# A nanobody against a YCII-related protein, mutant by mutant

The target is a YCII-related domain-containing protein from the fungal order Harpellales.

Target sequence: MGEKTKKMFIAFIRDYTDSECLSRRMASLKPHLADVKKLMKSKVFHSGSVMLNDEGKLCGSIIYLNADSEQEVREIIEKDMFYKNNVWDKDSIIIQKVAIPRL

Starting nanobody: EVQLVESGGGLVRAGGSLRLSCAASLRTRNIRILPVGWFRQDPGKEREFVAAISWDSGSTSYPDSVKGRFTISKDNARNAVYLQMNNLKPEDTAVYYCAVLALNEETGILDLYWGQGTQVTVSS

Computed backbone of the complex, before any changes:
């Protein structure tokens, strides 16, 4: 399979902190999930989680992606409606190549 | 885990008002409701965002097409969300859906739930 030769990346992304951010998140949710489903079918999307703060509020995303490069991961993030509609804080994006240990 | 029931739709003349309700029934005590929203859809068209409220902060958001006319509110004790629609126009005619994000605090799983919808028809 193609993903056996691809690299694994984590993207750590915070949401903006303004009071309107969660409403923008809800408004963008359907197209965001549709894009994730496409990435799952192509085996680019490995797994992900929504970040919660100490008050239990949604505050970001952690996404594991199979990709050839950090640039490919950044392009995927920048196409996402959460990026385009200012749910994801564009200055908060950290992309790191990773390996998942087998335990 | 969550069942949503919308009510309050109907037929109204342009300029009139309707109040929609969305009641959530929780199957377990470990479910926390997060953001809640209203969406609408005409036959053959894509579902359109109408209003959202943050369950915790009460912060609201509306597209320009309904801003100033529609108000979303909540009642945490009843697990209910409301949409007050004033000065209705024929273009507001649609099936209105409520949607919630619900966190199962025991499992950590976040799921999106939709109601079955309620018809709003605004006549000229």

The site centres on a helical stretch of the target: E20, L22, S23, R24, M26, A27, L29 and K30. Around it lie V50 and L52 on a strand, S19 in a loop, and another loop made of E55, G56, K57 and L58. Both chains are numbered sequentially, so nanobody positions follow no antibody scheme.

At the start, the nanobody's CDR1 reaches the E55–L58 loop, its CDR2 and framework lie against the helix, and its CDR3 meets target L29 and V50. Every structure and binding effect here is a computational prediction, with no experimental measurement behind it. Each mutant is built on the best design so far, the template, and compared with it.

## CDR1 and CDR2 around the helix

What does G37Y do in CDR1, where the glycine only grazes target M26? Predicted binding is weaker, and the mutant cannot be placed reliably on the target. An aromatic ring may need more room than this position has.

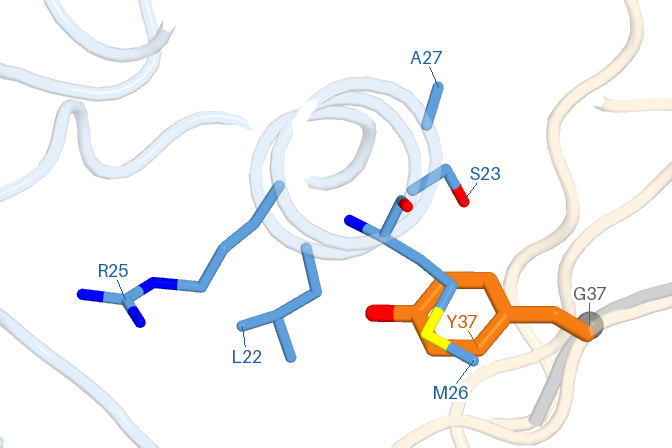
G37Y laid onto the template's pose near target L22, S23, R25, M26 and A27; in close-ups, the old side chain is gray, the new one orange and target residues blue. Each close-up shows one of several predicted models, with close polar atoms joined by dashes; some don't hold up in repeat predictions, and the text doesn't count them.

How does the CDR2 pair D56Y and T60L fare, given that D56 brushes target E55 and T60 has no regular partner? It weakens predicted binding. The binding mode is uncertain, so the contacts cannot say which mutation is responsible.

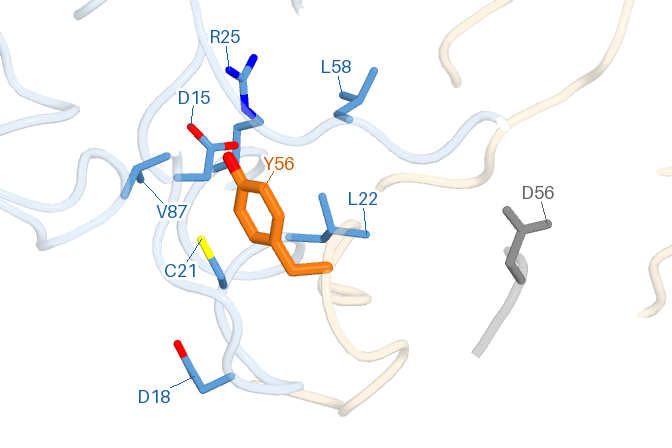
D56Y laid onto the template's pose, with target residues including L22, R25 and L58.

What about G37N, which sets a modest polar side chain at the glycine's light contact with target M26? Binding is predicted to be weaker, with no dependable arrangement of the two chains. Asparagine is much smaller than tyrosine, which suggests that a bulky ring is not the only problem here.

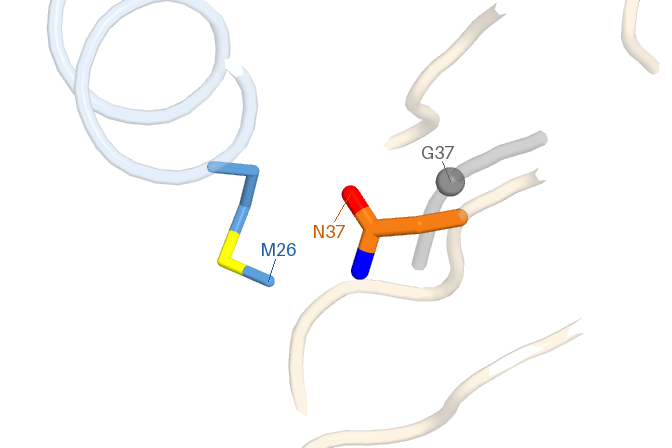
G37N beside target M26.

Can D56E and T60R alter things, lengthening the acid near target E55 and charging a position with no lasting contact? Predicted binding drops. The modelled complex is too uncertain to reveal a cause.

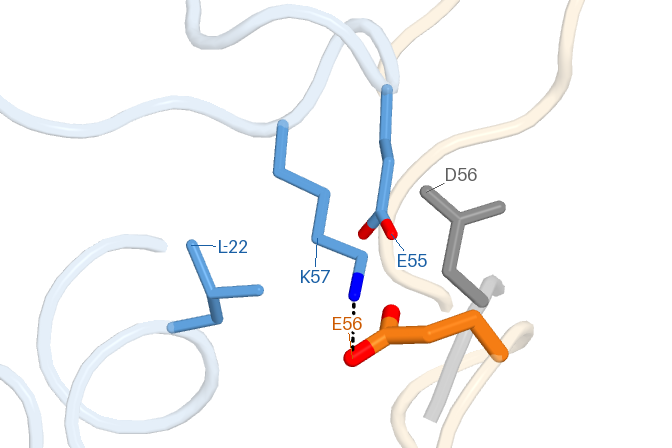
D56E with target L22, E55 and K57.

What happens with P35M and G37A in CDR1, where the proline rests on target L58 and the glycine skims target M26? The pair gives weaker predicted binding and no trustworthy pose. Both mutations change backbone preferences, so either might disturb the loop.

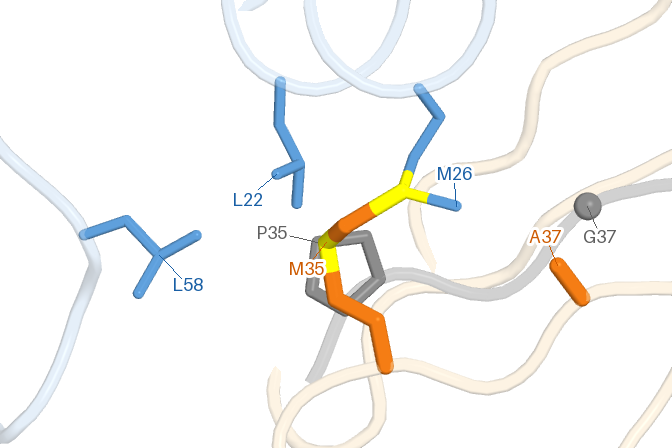
P35M and G37A with target L22, M26 and L58.

How does G37Q compare, with a longer, flexible amide at that faint contact with target M26? Predicted binding is weaker, and the placement is again unresolved. Since every replacement at 37 has fared this way, the position probably needs glycine's small size or backbone freedom, although alanine was tested only in a pair.

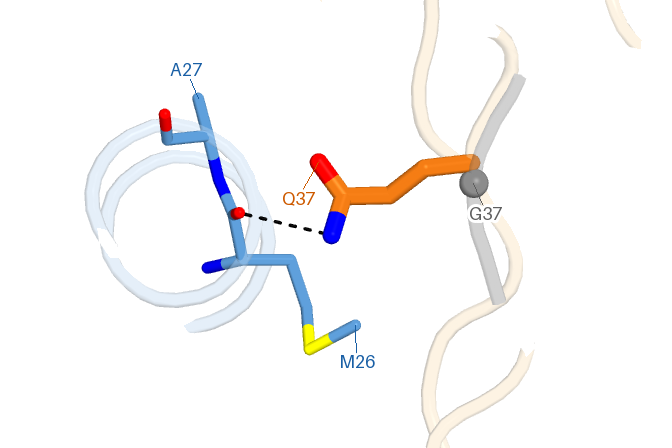
G37Q near target M26 and A27.

What does S59R bring to CDR2, where the serine has no consistent hold on the target? The prediction is weaker binding, without a convincing docked position. Arginine could in principle pair with target E20, but it may be too large for this spot.

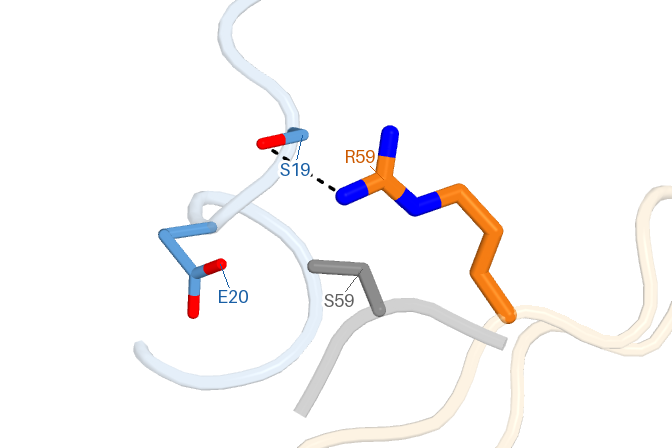
S59R with target S19 and E20.

## The base of CDR3

Does A99V matter, when the alanine makes no sustained contact with the target? Predicted binding weakens, and no clear pose emerges. The contacts offer no explanation, though a branched side chain could crowd the nanobody's own structure.

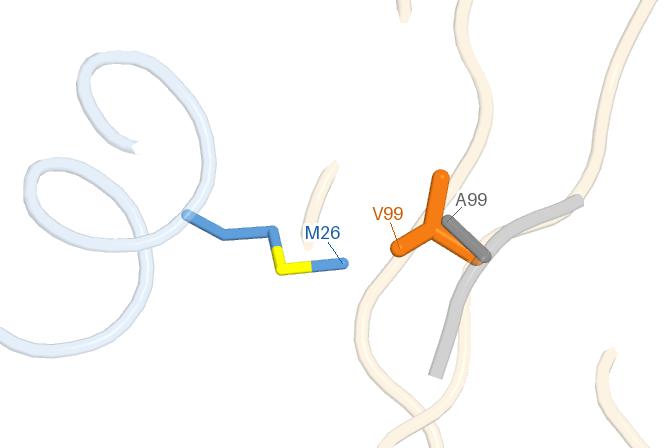
A99V laid onto the template's pose, with target M26.

## CDR1 at the E55–L58 loop

What follows from L34Q and V36A, where the leucine lightly touches target G56 and L58 and the valine just reaches target M26? Predicted binding is stronger, and this mutant becomes the template.

Q34 hydrogen-bonds to the backbone of target G56 and leans on target L58, while A36 still only grazes M26. Nanobody P35 gives up its contact with L58. Further off, nanobody R47 meets target K30, and nanobody S59 settles against target E20 and bonds through its backbone to target S23. Glutamine plausibly suits the loop because its amide can bind exposed backbone, which a leucine side chain cannot do, but V36A may contribute too.

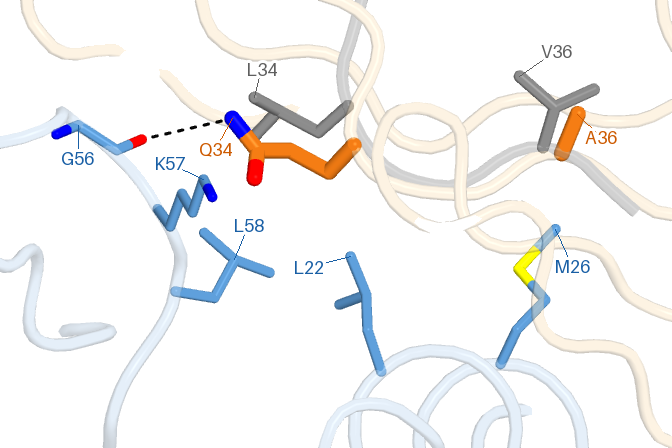
L34Q and V36A with target L22, M26, G56, K57 and L58.

## CDR2 along the helix

How do A52V and I53M behave, with the alanine sitting against target M26 and the isoleucine only skirting target S23? They make predicted binding weaker. V52 spreads across target S23, M26 and A27, and M53 stays marginal, while nanobody S61 loses its contact with S23. The added bulk may nudge CDR2 out of place.

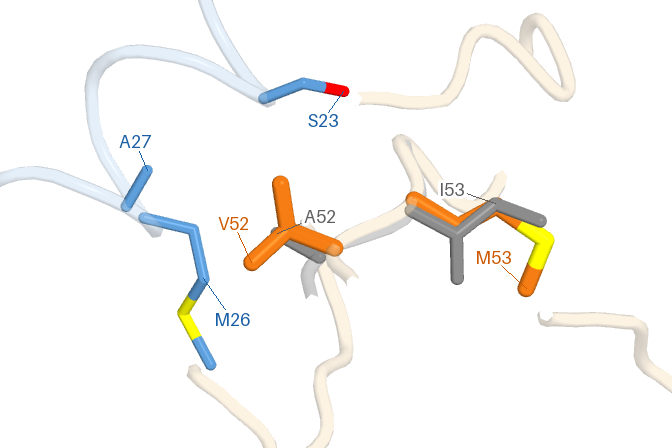
A52V and I53M with target S23, M26 and A27.

What is the effect of S54A, where the serine lies against target L22 and its backbone hydrogen-bonds to target S23? Binding is predicted to be stronger, so A54 joins the template. The alanine keeps the L22 contact, although the hydrogen bond is no longer seen. This mutation acts alone, and the likely reason is that a methyl group suits a leucine neighbour better than a hydroxyl does.

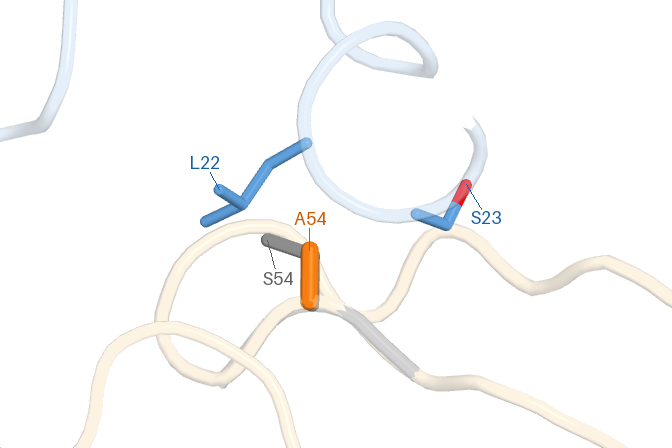
S54A with target L22 and S23.

## The CDRs between helix and loops

What comes of A36Y and S57A, when A36 skims target M26 and S57 hydrogen-bonds to the backbone of target S19? Predicted binding is far weaker. Y36 gets no closer grip on M26, and A57 loses the bond and merely brushes S19, though nanobody R32 gains contact with target G56. The missing hydroxyl is a plausible cost, as is a large ring that adds nothing to the interface.

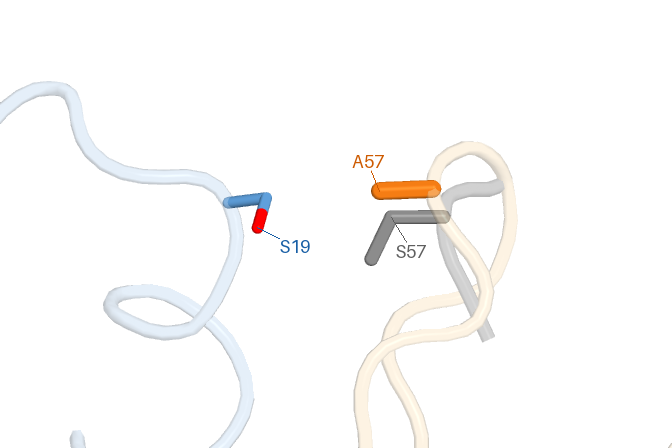
S57A beside target S19.

And R32L with D56E, given that R32 has no stable partner in this template and D56 lies against target K57 in a salt bridge? The result is weaker predicted binding. L32 makes only glancing contact with target E55 and G56, and E56 loses the salt bridge.

Nanobody Q34 gains a bond to the backbone of target L58 and nanobody L103 reaches target G56, but nanobody A54 and L101 come away from target L22 and L29, respectively. Glutamate keeps the charge, so its extra length may spoil the pairing, though R32L could share the blame.

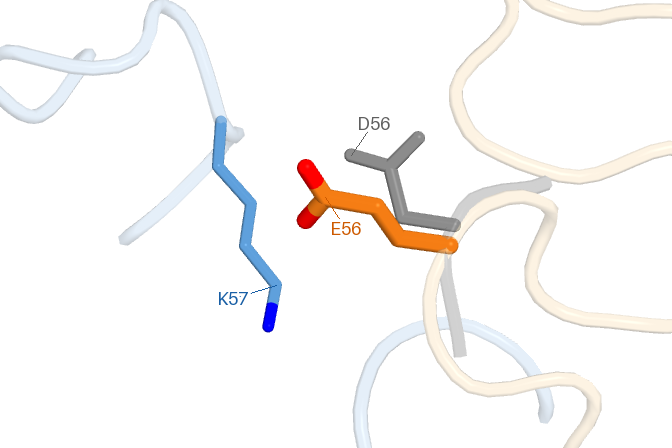
D56E beside target K57.

Where do P35M and A36I lead, now that the proline rests on target L22 and M26 and the alanine is at the edge of M26? Predicted binding falls a long way. M35 adds target S23 to the proline's partners, and I36 remains peripheral. Meanwhile nanobody R47, A52 and L101 lose contact with target K30, S23 and L29, respectively. Larger side chains here may prop the two surfaces apart.

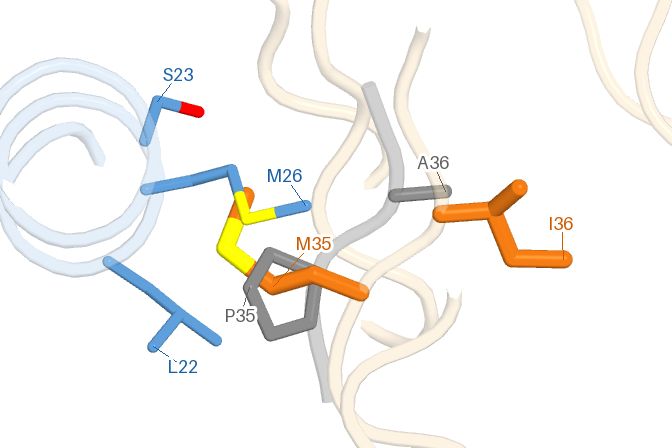
P35M and A36I with target L22, S23 and M26.

What about Q34L with L101D in CDR3, where Q34 bonds to the backbone of target G56 and touches L58, and L101 lies on target L29? Binding is predicted to be much weaker. L34 keeps the L58 contact but loses the bond, while nanobody R32 picks up one to the G56 backbone. D101 trades L29 for a salt bridge with target R25. The new polar contacts seem a poor exchange for the glutamine's bond and the leucine pairing, whose costs cannot be separated here.

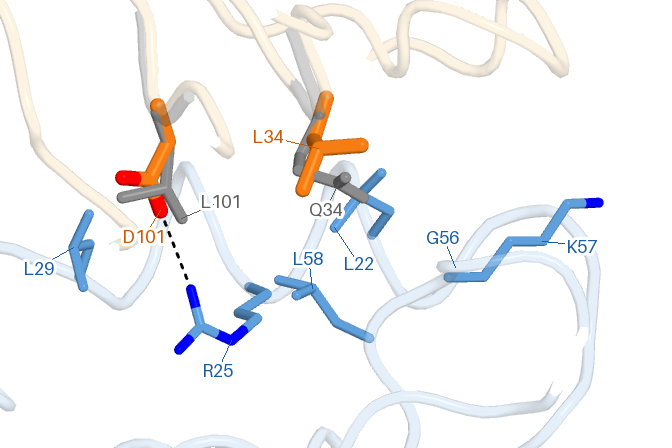
Q34L and L101D with target L22, R25, L29, G56, K57 and L58.

## The surface around target S23

How do S59I and S61K perform, when S59 touches target E20 and hydrogen-bonds to target S23, and S61 sits against S23 too? Predicted binding gets weaker. I59 covers target S19 and E20 and has a backbone bond to S23, while K61 stretches over target S23, R24 and A27. The wider coverage may come with crowding, and the lysine puts a positive charge beside R24.

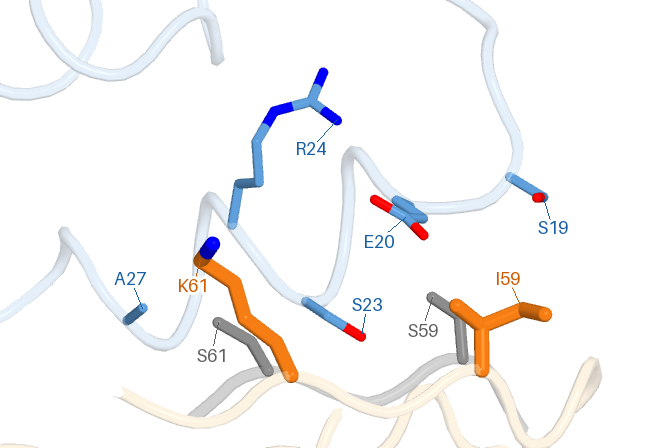
S59I and S61K with target S19, E20, S23, R24 and A27.

What does T60I do, given the threonine's slight contact with target S23? Predicted binding is essentially unchanged, and the template keeps T60. Isoleucine touches S23 just as lightly, suggesting that this side chain has little part in the interface.

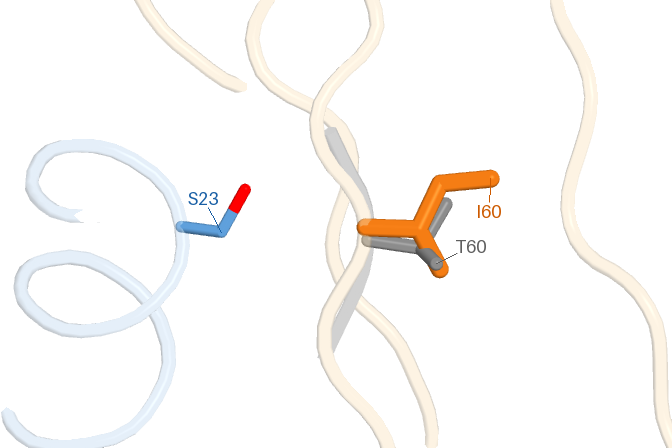
T60I beside target S23.

What happens with P35A and S59G, where the proline lies on target L22 and M26, and the serine meets target E20 and bonds to S23? Predicted binding is far stronger, and both mutations enter the template.

A35 keeps only M26, and G59 just skims target S19, E20 and S23. Their neighbours gain, however: nanobody Q34 bonds to the backbone of target L58, nanobody S57 nestles against S19, and nanobody S61 hydrogen-bonds to S23. Nanobody R47 leaves the like-charged target K30. Smaller residues probably let the loops seat more closely, though neither mutation was tested alone.

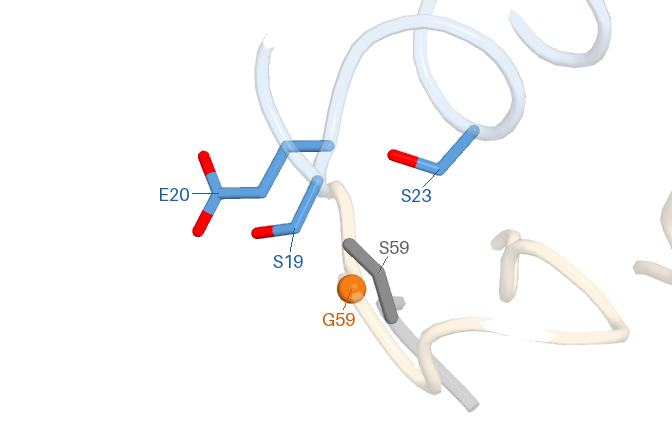
S59G with target S19, E20 and S23.

## CDR3 at the strand

How does L110H fare, where the leucine presses against target V50 and L58? It makes predicted binding weaker. Histidine reaches the same residues, so the difference is probably chemical: a polar ring is a poorer match for this hydrophobic patch.

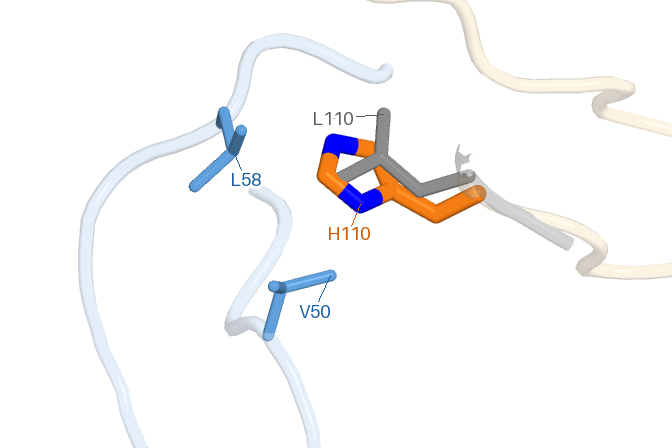
L110H with target V50 and L58.

## The whole interface

The best design carries L34Q, P35A, V36A, S54A and S59G. Its predicted binding is far stronger than the starting nanobody's, and its interface is modelled with confidence.

Final nanobody: EVQLVESGGGLVRAGGSLRLSCAASLRTRNIRIQAAGWFRQDPGKEREFVAAIAWDSGGTSYPDSVKGRFTISKDNARNAVYLQMNNLKPEDTAVYYCAVLALNEETGILDLYWGQGTQVTVSS

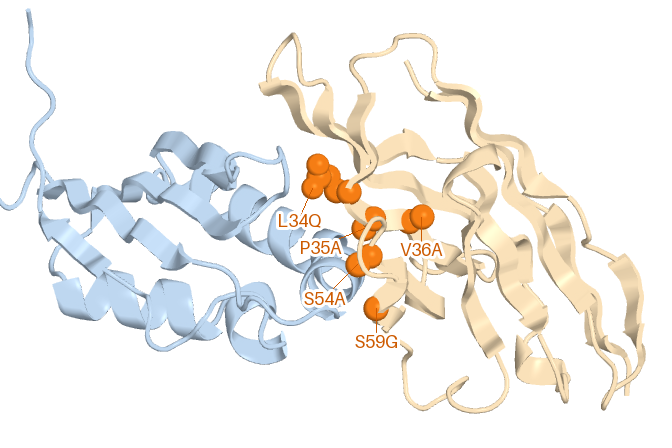
The final complex, with the target in pale blue, the nanobody in pale orange and side chains that differ from the start as orange spheres.

The predictions favor hydrophobic side chains in CDR3. Nanobody L101 meets target L29, L103 meets target L52, L110 covers target V50 and L58, and L112 covers target M26 and L29.

Against the helix, they favor small residues. Nanobody A35, A52 and A54 fit around target L22, S23 and M26, with glycine at nanobody positions 37 and 59 and alanine at 36. In the framework, F49 rests on target A27 and E46 forms a salt bridge with target K30.

At the edges, they favor hydrogen-bonding side chains. Nanobody Q34 binds the backbone of target G56 and L58, and R32 that of target E55. Nanobody S57 binds the backbone of target S19, and S61 bonds to target S23. Many of these preferences rest on paired mutations or on the modelled contacts alone.

The changes to avoid, by these predictions, are added bulk at nanobody positions 35–37, 59 and 99, polar replacements for the leucines at 101 and 110, and removal of the hydrogen-bonding groups at 34 and 57. This target appears to want a close fit of small side chains on its helix, flanked by leucines and well-placed hydrogen bonds.